The starting design is a 66-residue minibinder that lays its first helix, and the loop leading into it, across a mostly helical surface of a VWFA domain-containing protein from the Terrabacteria group.

Target sequence: MQLYHREVQAFQIPVPWLLGVTVDCTASISNRDFAIAKDQLIKFLVATHLRGRSLPGLPSDFVSVTAFKDRRNIFGPPQPLNVVKMDNESHVAALCQWVNNLRNDGGSTALYDAIKIASSELVAMDSYLPYQYLKLVLAITDGGDNNSNTRLQDLSYFLNSNLCLSVIGVGSSASSQLSSISRYATSTHSIGNFGDLYQAMTISLGVVIERQGLIQL

Starting design: MRKKKITMADSVIAKFLVKYELEFLRDFLGENIASLEFEKDGKEYRATAIFDDETNEETLTIEKIS

Co-folded model of the target and the binder:
Amino acid sequence: MQLYHREVQAFQIPVPWLLGVTVDCTASISNRDFAIAKDQLIKFLVATHLRGRSLPGLPSDFVSVTAFKDRRNIFGPPQPLNVVKMDNESHVAALCQWVNNLRNDGGSTALYDAIKIASSELVAMDSYLPYQYLKLVLAITDGGDNNSNTRLQDLSYFLNSNLCLSVIGVGSSASSQLSSISRYATSTHSIGNFGDLYQAMTISLGVVIERQGLIQL
Amino acid sequence: MRKKKITMADSVIAKFLVKYELEFLRDFLGENIASLEFEKDGKEYRATAIFDDETNEETLTIEKIS
């Protein structure tokens, strides 16, 4: 039981987020596990929408969701949902519906390309936001990259940027990827199954906020 | 500014949204009722999730309101 992870509740920390989530849609994830992953992500999106009610005066978070398969199949929802202002209830509902309709039918895993594309989306949006936002790409994968044009060492971008990287690896097949990517990530988390994904996302945000010095814990 | 109407293609997603709203409200605000209104096929509905502290049971309903 991972009950103590609830004590690191990013949703109550008064730092607004500009967040890019990359979602592994490859066929290596079973249909059952992928349904759980979608439910956990939807739960996270709803919580992100609602946290403004518990934190009066906090500027709205912004979230972009990028689904990935092979390097030719990396995509997000169409405008205006490409980056969602999370206090907009109708756009959050539409984003959740889009997530629920994702299919896990990809044959390859273009993780690094997905991270790069998500990063580009956040950089474009950041030009319109106040300086105090946490800027984070949060990547979710059950395995390792095998299909990107972007190389692992190209992720050194995150070492010299305001934009942070966090990676959640699900299952034993992700262990090697987490090890190789940890040098470029502000946090990495290993979980045994997708049922823990919501909590892992929440903890990842909390760890990144702390490590960036945005609050003192 | 006028609040935009939520349009849904499937009432199942409305159930998930209100369920997760209830979970958040219980965890962070101590509230036991969540609801959202949505439109589907030109008709208006309300999804409601209620948690009963005495029975530890969650009730989820959808009702047509127009």

In the binder's loop, Ile6 rests against the target's Glu89, Ser90 and Ala93, while the backbone at Thr7 and Ala9 hydrogen-bonds to target Gln97. The binder's helix presents Ile13, Leu17, Tyr20, Glu21, Phe24, Phe28 and Leu29, and its Glu23 forms a salt bridge with target Lys43.

All structures and effects on binding here are computed, reflecting a model's assessment of the interface rather than any measurement. Each round edits the current lead, initially the starting design, and is compared with it.

Round 1 makes the edits Lys4→Gln/Met8→Gln in the binder's loop, where Lys4 grazes target Ser90 and Met8 lies against target Gln97. Predicted binding is sharply reduced. The variant cannot be placed reliably on the target. Losing methionine's nonpolar contact may matter, but the two edits cannot be separated.

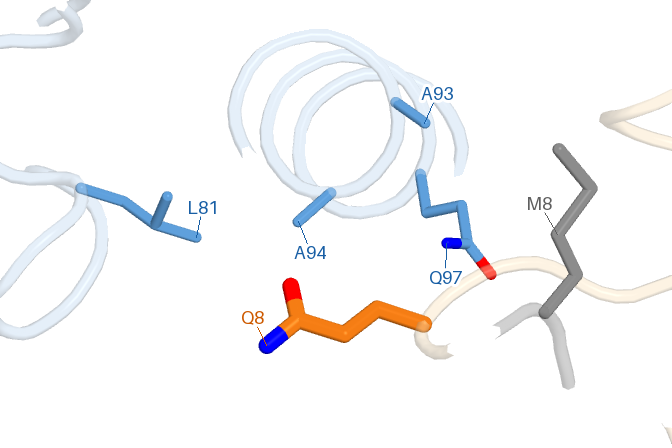
Met8→Gln, overlaid on the earlier pose near target Ala93, Ala94 and Gln97, with the old side chain gray, the new one orange and target residues blue. Throughout, dashed lines are the polar contacts of just the one model drawn; the discussion ignores those that don't recur across predictions.

Round 2 tries Thr7→Ile/Tyr20→Met. Thr7 bonds through its backbone to target Gln97, and Tyr20 covers the target's Ile42, Lys43 and Val46. The pair comes out far behind in the prediction. No dependable binding mode emerges, perhaps because a flexible methionine replaces a broad ring poorly, though the loop edit may contribute.

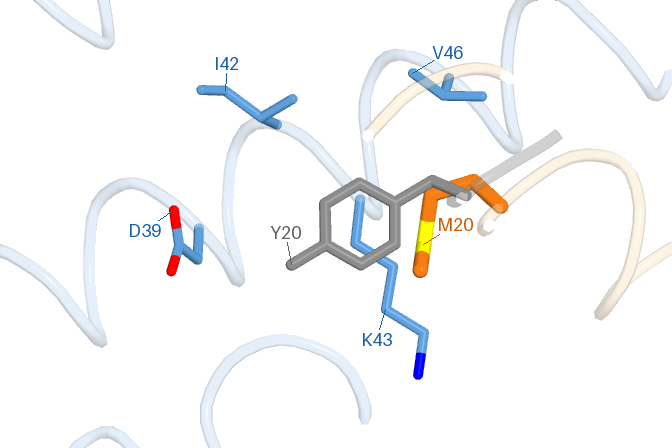
Tyr20→Met beside target Asp39, Ile42, Lys43 and Val46.

In round 3, Ile13→Leu alters a helix residue that touches the target's Gln97 and Asn100. The edit is predicted to be deleterious, and the binder's placement becomes uncertain. Since both side chains are nonpolar and equal in size, the position of the branch probably matters here.

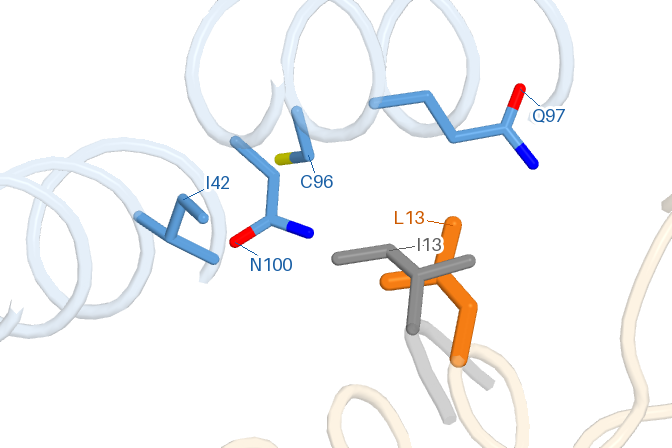
Ile13→Leu among target Ile42, Cys96, Gln97 and Asn100.

Round 4 introduces Leu17→Lys where leucine sits against the target's Ala93 and Cys96. Predicted binding falls steeply. There is no trustworthy pose to inspect, but burying a charge against this nonpolar patch is a likely cost.

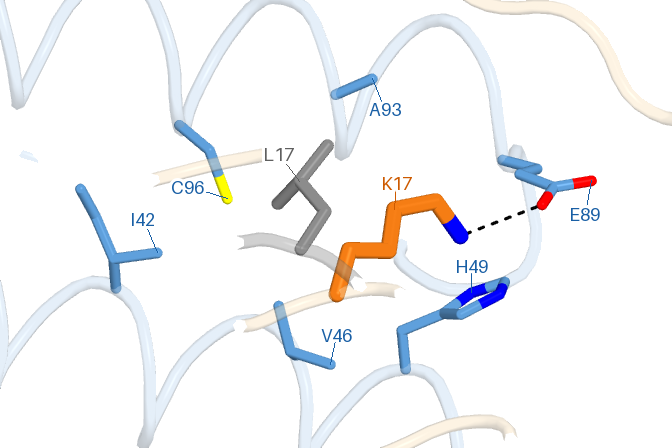
Leu17→Lys with target Val46, Glu89, Ala93 and Cys96 nearby.

Round 5 tests Glu21→Tyr. The glutamate contacts the target's Val46 and Leu50 and lies near another negative charge, target Glu89. The variant comes out behind in the prediction, with no settled pose. Removing a repulsion is evidently insufficient in this setting, and the contacts do not explain why.

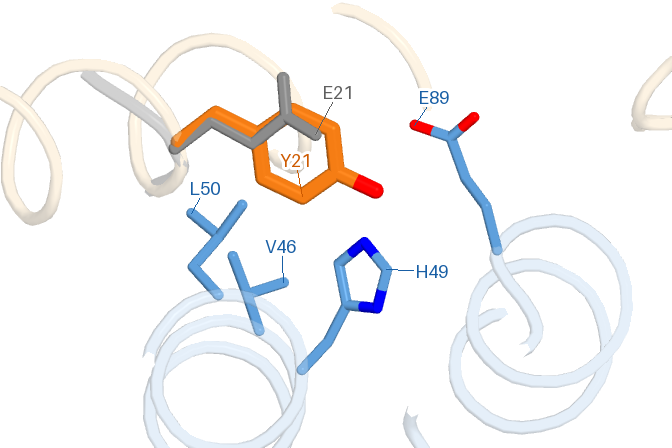
Glu21→Tyr facing target Val46, His49, Leu50 and Glu89.

Round 6 combines Leu17→Met/Glu21→Tyr, changing the leucine over target Ala93 and Cys96 along with the glutamate near target Glu89. Predicted binding is greatly improved, and this variant becomes the current lead. Met17 keeps leucine's contacts and also reaches target Val46. Tyr21 lies on the target's Val46 and Leu50 and hydrogen-bonds to its Glu89. Nearby, binder Tyr20 trades contact with target Ile42 for a hydrogen bond to target Asp39. Because Tyr21 alone is unfavorable, flexible methionine may help the ring settle around their shared neighbor, Val46, although Met17 is not tested by itself.

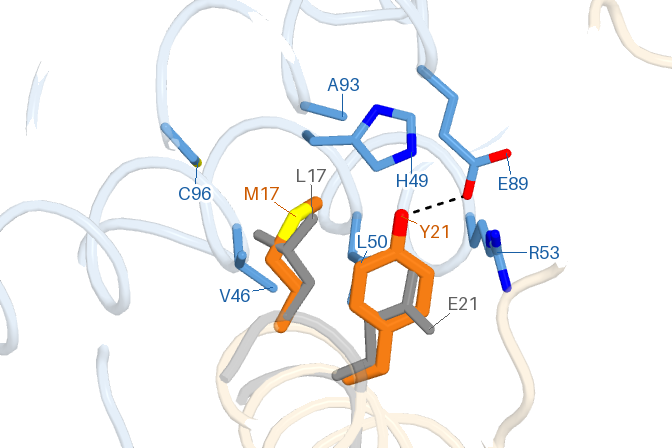
Leu17→Met/Glu21→Tyr against target Val46, Leu50, Glu89, Ala93 and Cys96.

Round 7 applies Met17→Trp/Tyr20→Ser. Met17 spans the target's Val46, Ala93 and Cys96, while Tyr20 meets its Asp39, Lys43 and Val46. The combination is predicted to be strongly deleterious and yields no reliable complex. Tryptophan may overfill one site while serine leaves the other bare.

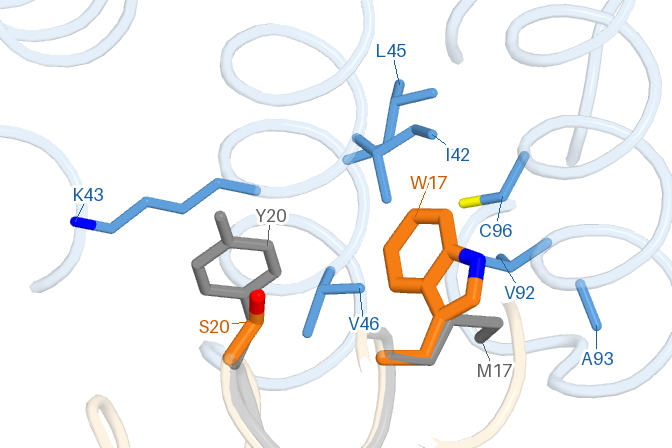
Met17→Trp/Tyr20→Ser, overlaid on the earlier pose near target Lys43, Val46, Ala93 and Cys96.

In round 8, Lys3→Tyr/Met17→Ile changes a loop residue that brushes target Glu89 and the methionine touching target Val46, Ala93 and Cys96. The prediction puts this variant far behind. Tyr3 remains peripheral, and Ile17 loses Val46, although binder Tyr21 gains contact with target His49. Isoleucine's shorter reach could contribute, but neither edit is isolated.

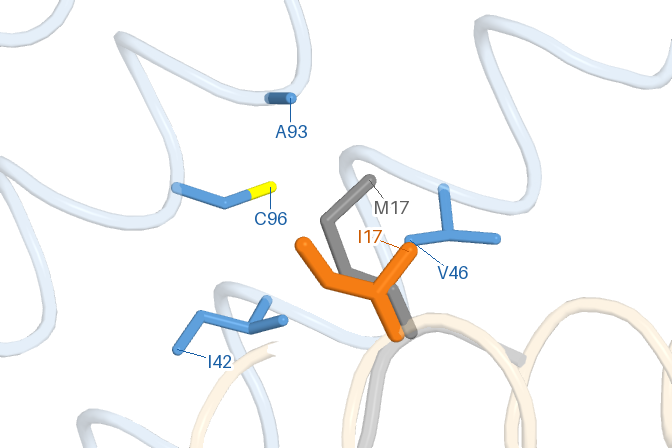
Met17→Ile near target Ile42, Val46, Ala93 and Cys96.

Round 9 pairs Thr7→Asp/Tyr20→Met. In the current lead, Thr7 has its backbone bond to target Gln97, and Tyr20 bonds to target Asp39 while covering Lys43 and Val46. Predicted binding is much reduced, and the pose is unresolved. Both variants with Met20 fare poorly, suggesting a need for the ring, yet both also change position 7.

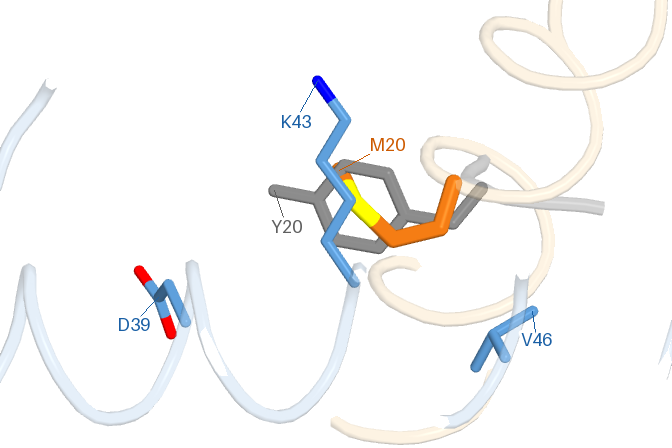
Tyr20→Met alongside target Asp39, Lys43 and Val46.

Round 10 examines Lys4→Ile/Tyr20→Phe, replacing the lysine that skims target Ser90 and removing the hydroxyl from the tyrosine bonded to target Asp39. The edits are predicted to be highly deleterious. No convincing placement results. A ring at position 20 does not protect this pair, so the missing hydroxyl, a nonpolar residue in the loop, or both may be responsible.

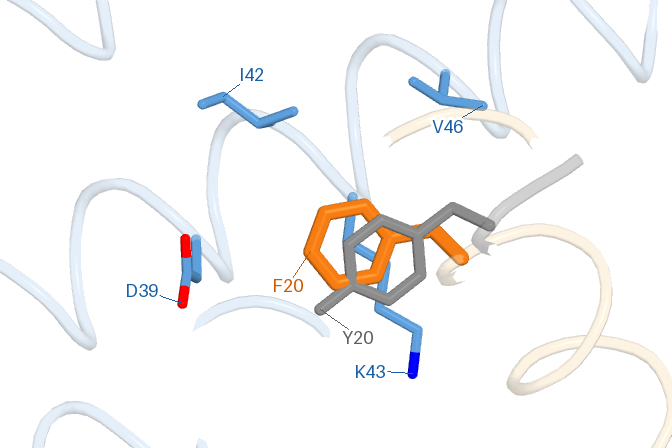
Tyr20→Phe next to target Asp39, Ile42, Lys43 and Val46.

Round 11 makes Lys4→Gly/Thr7→His, at the light contact with target Ser90 and the backbone bond to target Gln97. This variant comes out ahead in the prediction, and both edits enter the current lead. Gly4 and His7 make the same contacts as their predecessors, leaving the gain unexplained. One possibility is that the loop adopts its bound shape more easily.

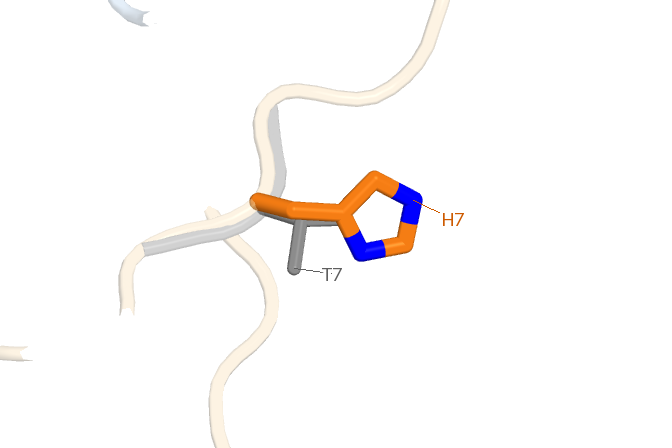
Thr7→His, with no target residue close enough to be drawn.

Round 12 brings in Lys5→Ala/Phe24→Leu. Lys5 has only a glancing contact with target Ser90, whereas Phe24 nestles among the target's Phe11, Ala47, Leu50 and Arg51. Predicted binding drops heavily, with no clear docking arrangement. The more extensive contacts of Phe24 make its replacement the likelier cause, as leucine would fill less of that space.

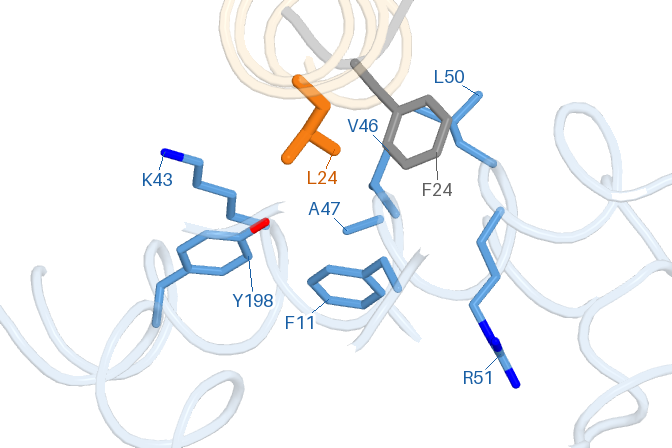
Phe24→Leu amid target Phe11, Ala47, Leu50 and Arg51.

Round 13 tries Asp10→Phe/Phe28→Asn. Asp10 has no consistent partner on the target, and Phe28 now leans on target Val8 and Gln12. The variant lands far behind in the prediction and cannot be positioned with confidence. Losing an aromatic contact could hurt, but so could replacing a loop aspartate that may help shape the binder.

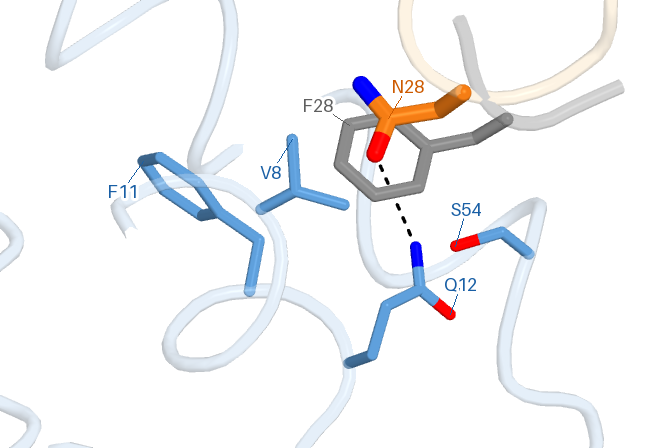
Phe28→Asn near target Val8, Phe11, Gln12 and Ser54.

In round 14, Tyr21→Glu/Phe24→Leu replaces the tyrosine bonded to target Glu89 and the ring set among target Phe11, Ala47, Leu50 and Arg51. Predicted binding is greatly reduced. Glu21 again puts like charges together, while Leu24 touches target Val46 but no longer reaches Phe11 or Arg51. Binder Tyr20 also loses its bond to target Asp39, and binder Phe28 leaves target Gln12. Repulsion and thinner packing probably both contribute.

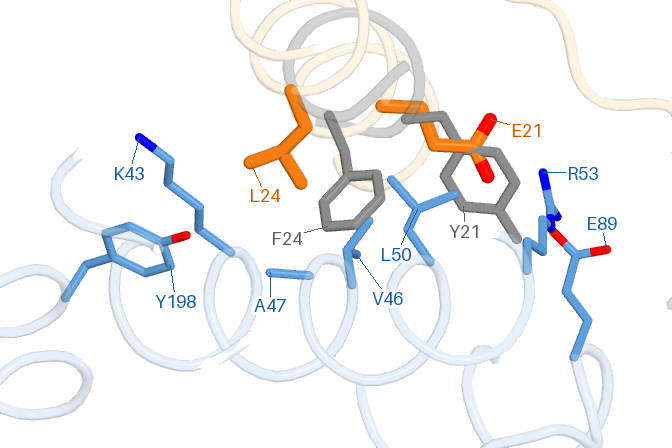
Tyr21→Glu/Phe24→Leu opposite target Val46, Ala47, Leu50 and Glu89.

Round 15 tests Phe16→Lys, at a helix position whose ring scarcely reaches target Asp39. The edit is predicted to be beneficial and is carried into the current lead. Lys16 forms a salt bridge with Asp39 and a hydrogen bond to target Asn100, while binder Tyr20 gives up its own bond to Asp39. A long, positive side chain appears to suit this polar edge well enough to outweigh that loss.

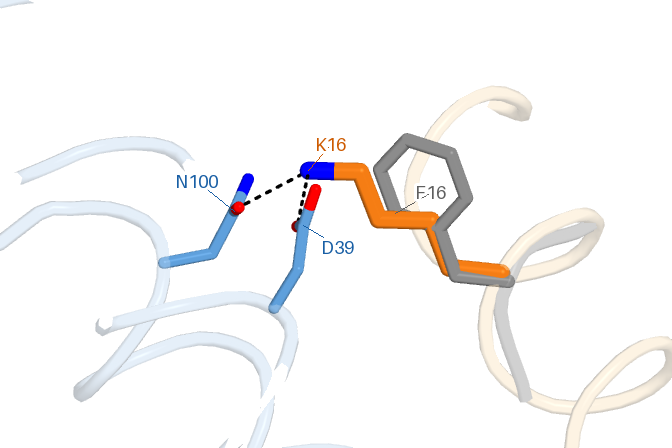
Phe16→Lys beside target Asp39 and Asn100.

Round 16 applies Phe24→Leu/Leu36→Pro. Phe24 still occupies the site around target Phe11 and Leu50, and Leu36, in the binder's first strand, just grazes target Glu89. The pair is predicted to be severely deleterious, leaving no credible pose. Proline may disrupt the strand's backbone hydrogen bonding, and the poor showing of every Leu24 variant also points to the missing ring.

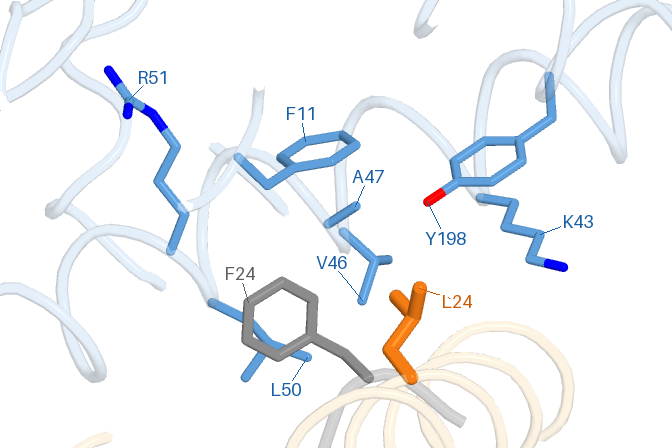
Phe24→Leu surrounded by target Phe11, Val46, Ala47, Leu50 and Arg51.

Round 17 introduces Gly4→His/Ile13→Gln. Gly4 lies at the fringe by target Ser90, while Ile13 now contacts the target's Ile42, Cys96, Gln97 and Asn100. Predicted binding is reduced. His4 makes only faint contacts, and Gln13 retains just Gln97. Binder Met17 loses target Cys96, although binder Lys16 picks up target Ile42. Polar glutamine seems a poorer match for this partly nonpolar site, but the loop edit may share the cost.

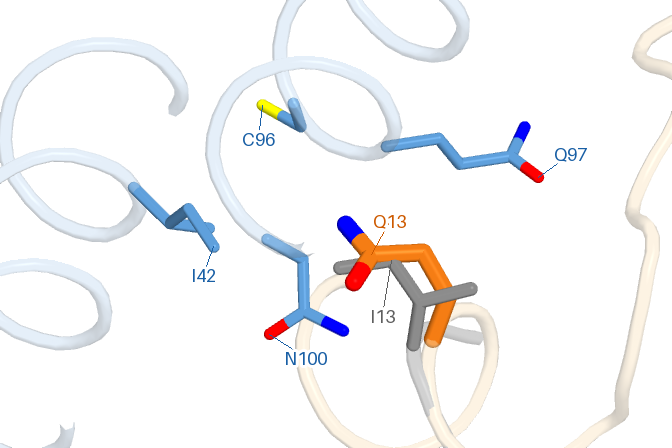
Ile13→Gln facing target Ile42, Cys96, Gln97 and Asn100.

Round 18 joins Met17→Ile/Phe28→Asn. Met17 touches the target's Val46, Ala93 and Cys96, and Phe28 its Gln9, Phe11 and Gln12. Predicted binding is essentially unchanged, so the current lead stays. Ile17 keeps only Cys96, Asn28 hydrogen-bonds to Gln12, and binder Ile13 loses target Ile42 and Cys96. The new bond may offset some lost packing, though the contacts do not fully explain the tie. This result cautions against blaming Ile17 or Asn28 alone for rounds 8 and 13.

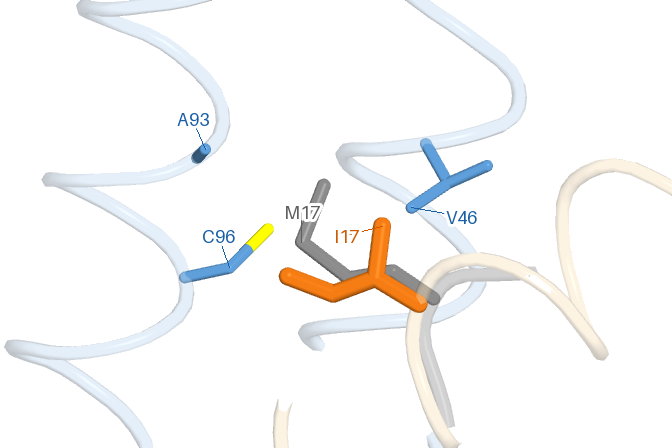
Met17→Ile against target Val46, Ala93 and Cys96.

The best design overall is the lead from round 15, carrying Lys4→Gly/Thr7→His/Phe16→Lys/Leu17→Met/Glu21→Tyr. It comes out far ahead of the start in the prediction, with a confidently modelled interface.

Final design: MRKGKIHMADSVIAKKMVKYYLEFLRDFLGENIASLEFEKDGKEYRATAIFDDETNEETLTIEKIS

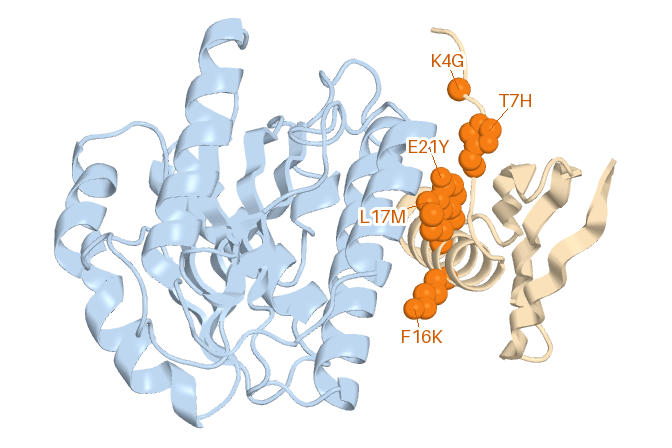
The whole final complex, with the target pale blue, the binder pale orange and side chains that differ from the start as orange spheres.

Against this target, the predictions favor a helix with closely fitted nonpolar residues and polar partners at its edges. On the binder, that means isoleucine at 13 and methionine at 17 near target Cys96, with Met17 accompanied by a tyrosine at 21 that covers target Val46 and Leu50 and bonds to Glu89. Tyr20 and Phe24 appear worth keeping, although their replacements are tested only alongside other edits. Lys16 and Glu23 complement the charges of target Asp39 and Lys43, while position 28 may accept either a ring or a hydrogen-bonding amide. The loop holds target Gln97 through its backbone at 7 and 9, with Gly4 and His7 favored as a pair.

The predictions argue against leucine at 13, lysine at 17, and Tyr21 while position 17 remains leucine. Less directly, they also disfavor glutamine at 13, tryptophan at 17, smaller side chains at 20 or 24, and proline in the first strand.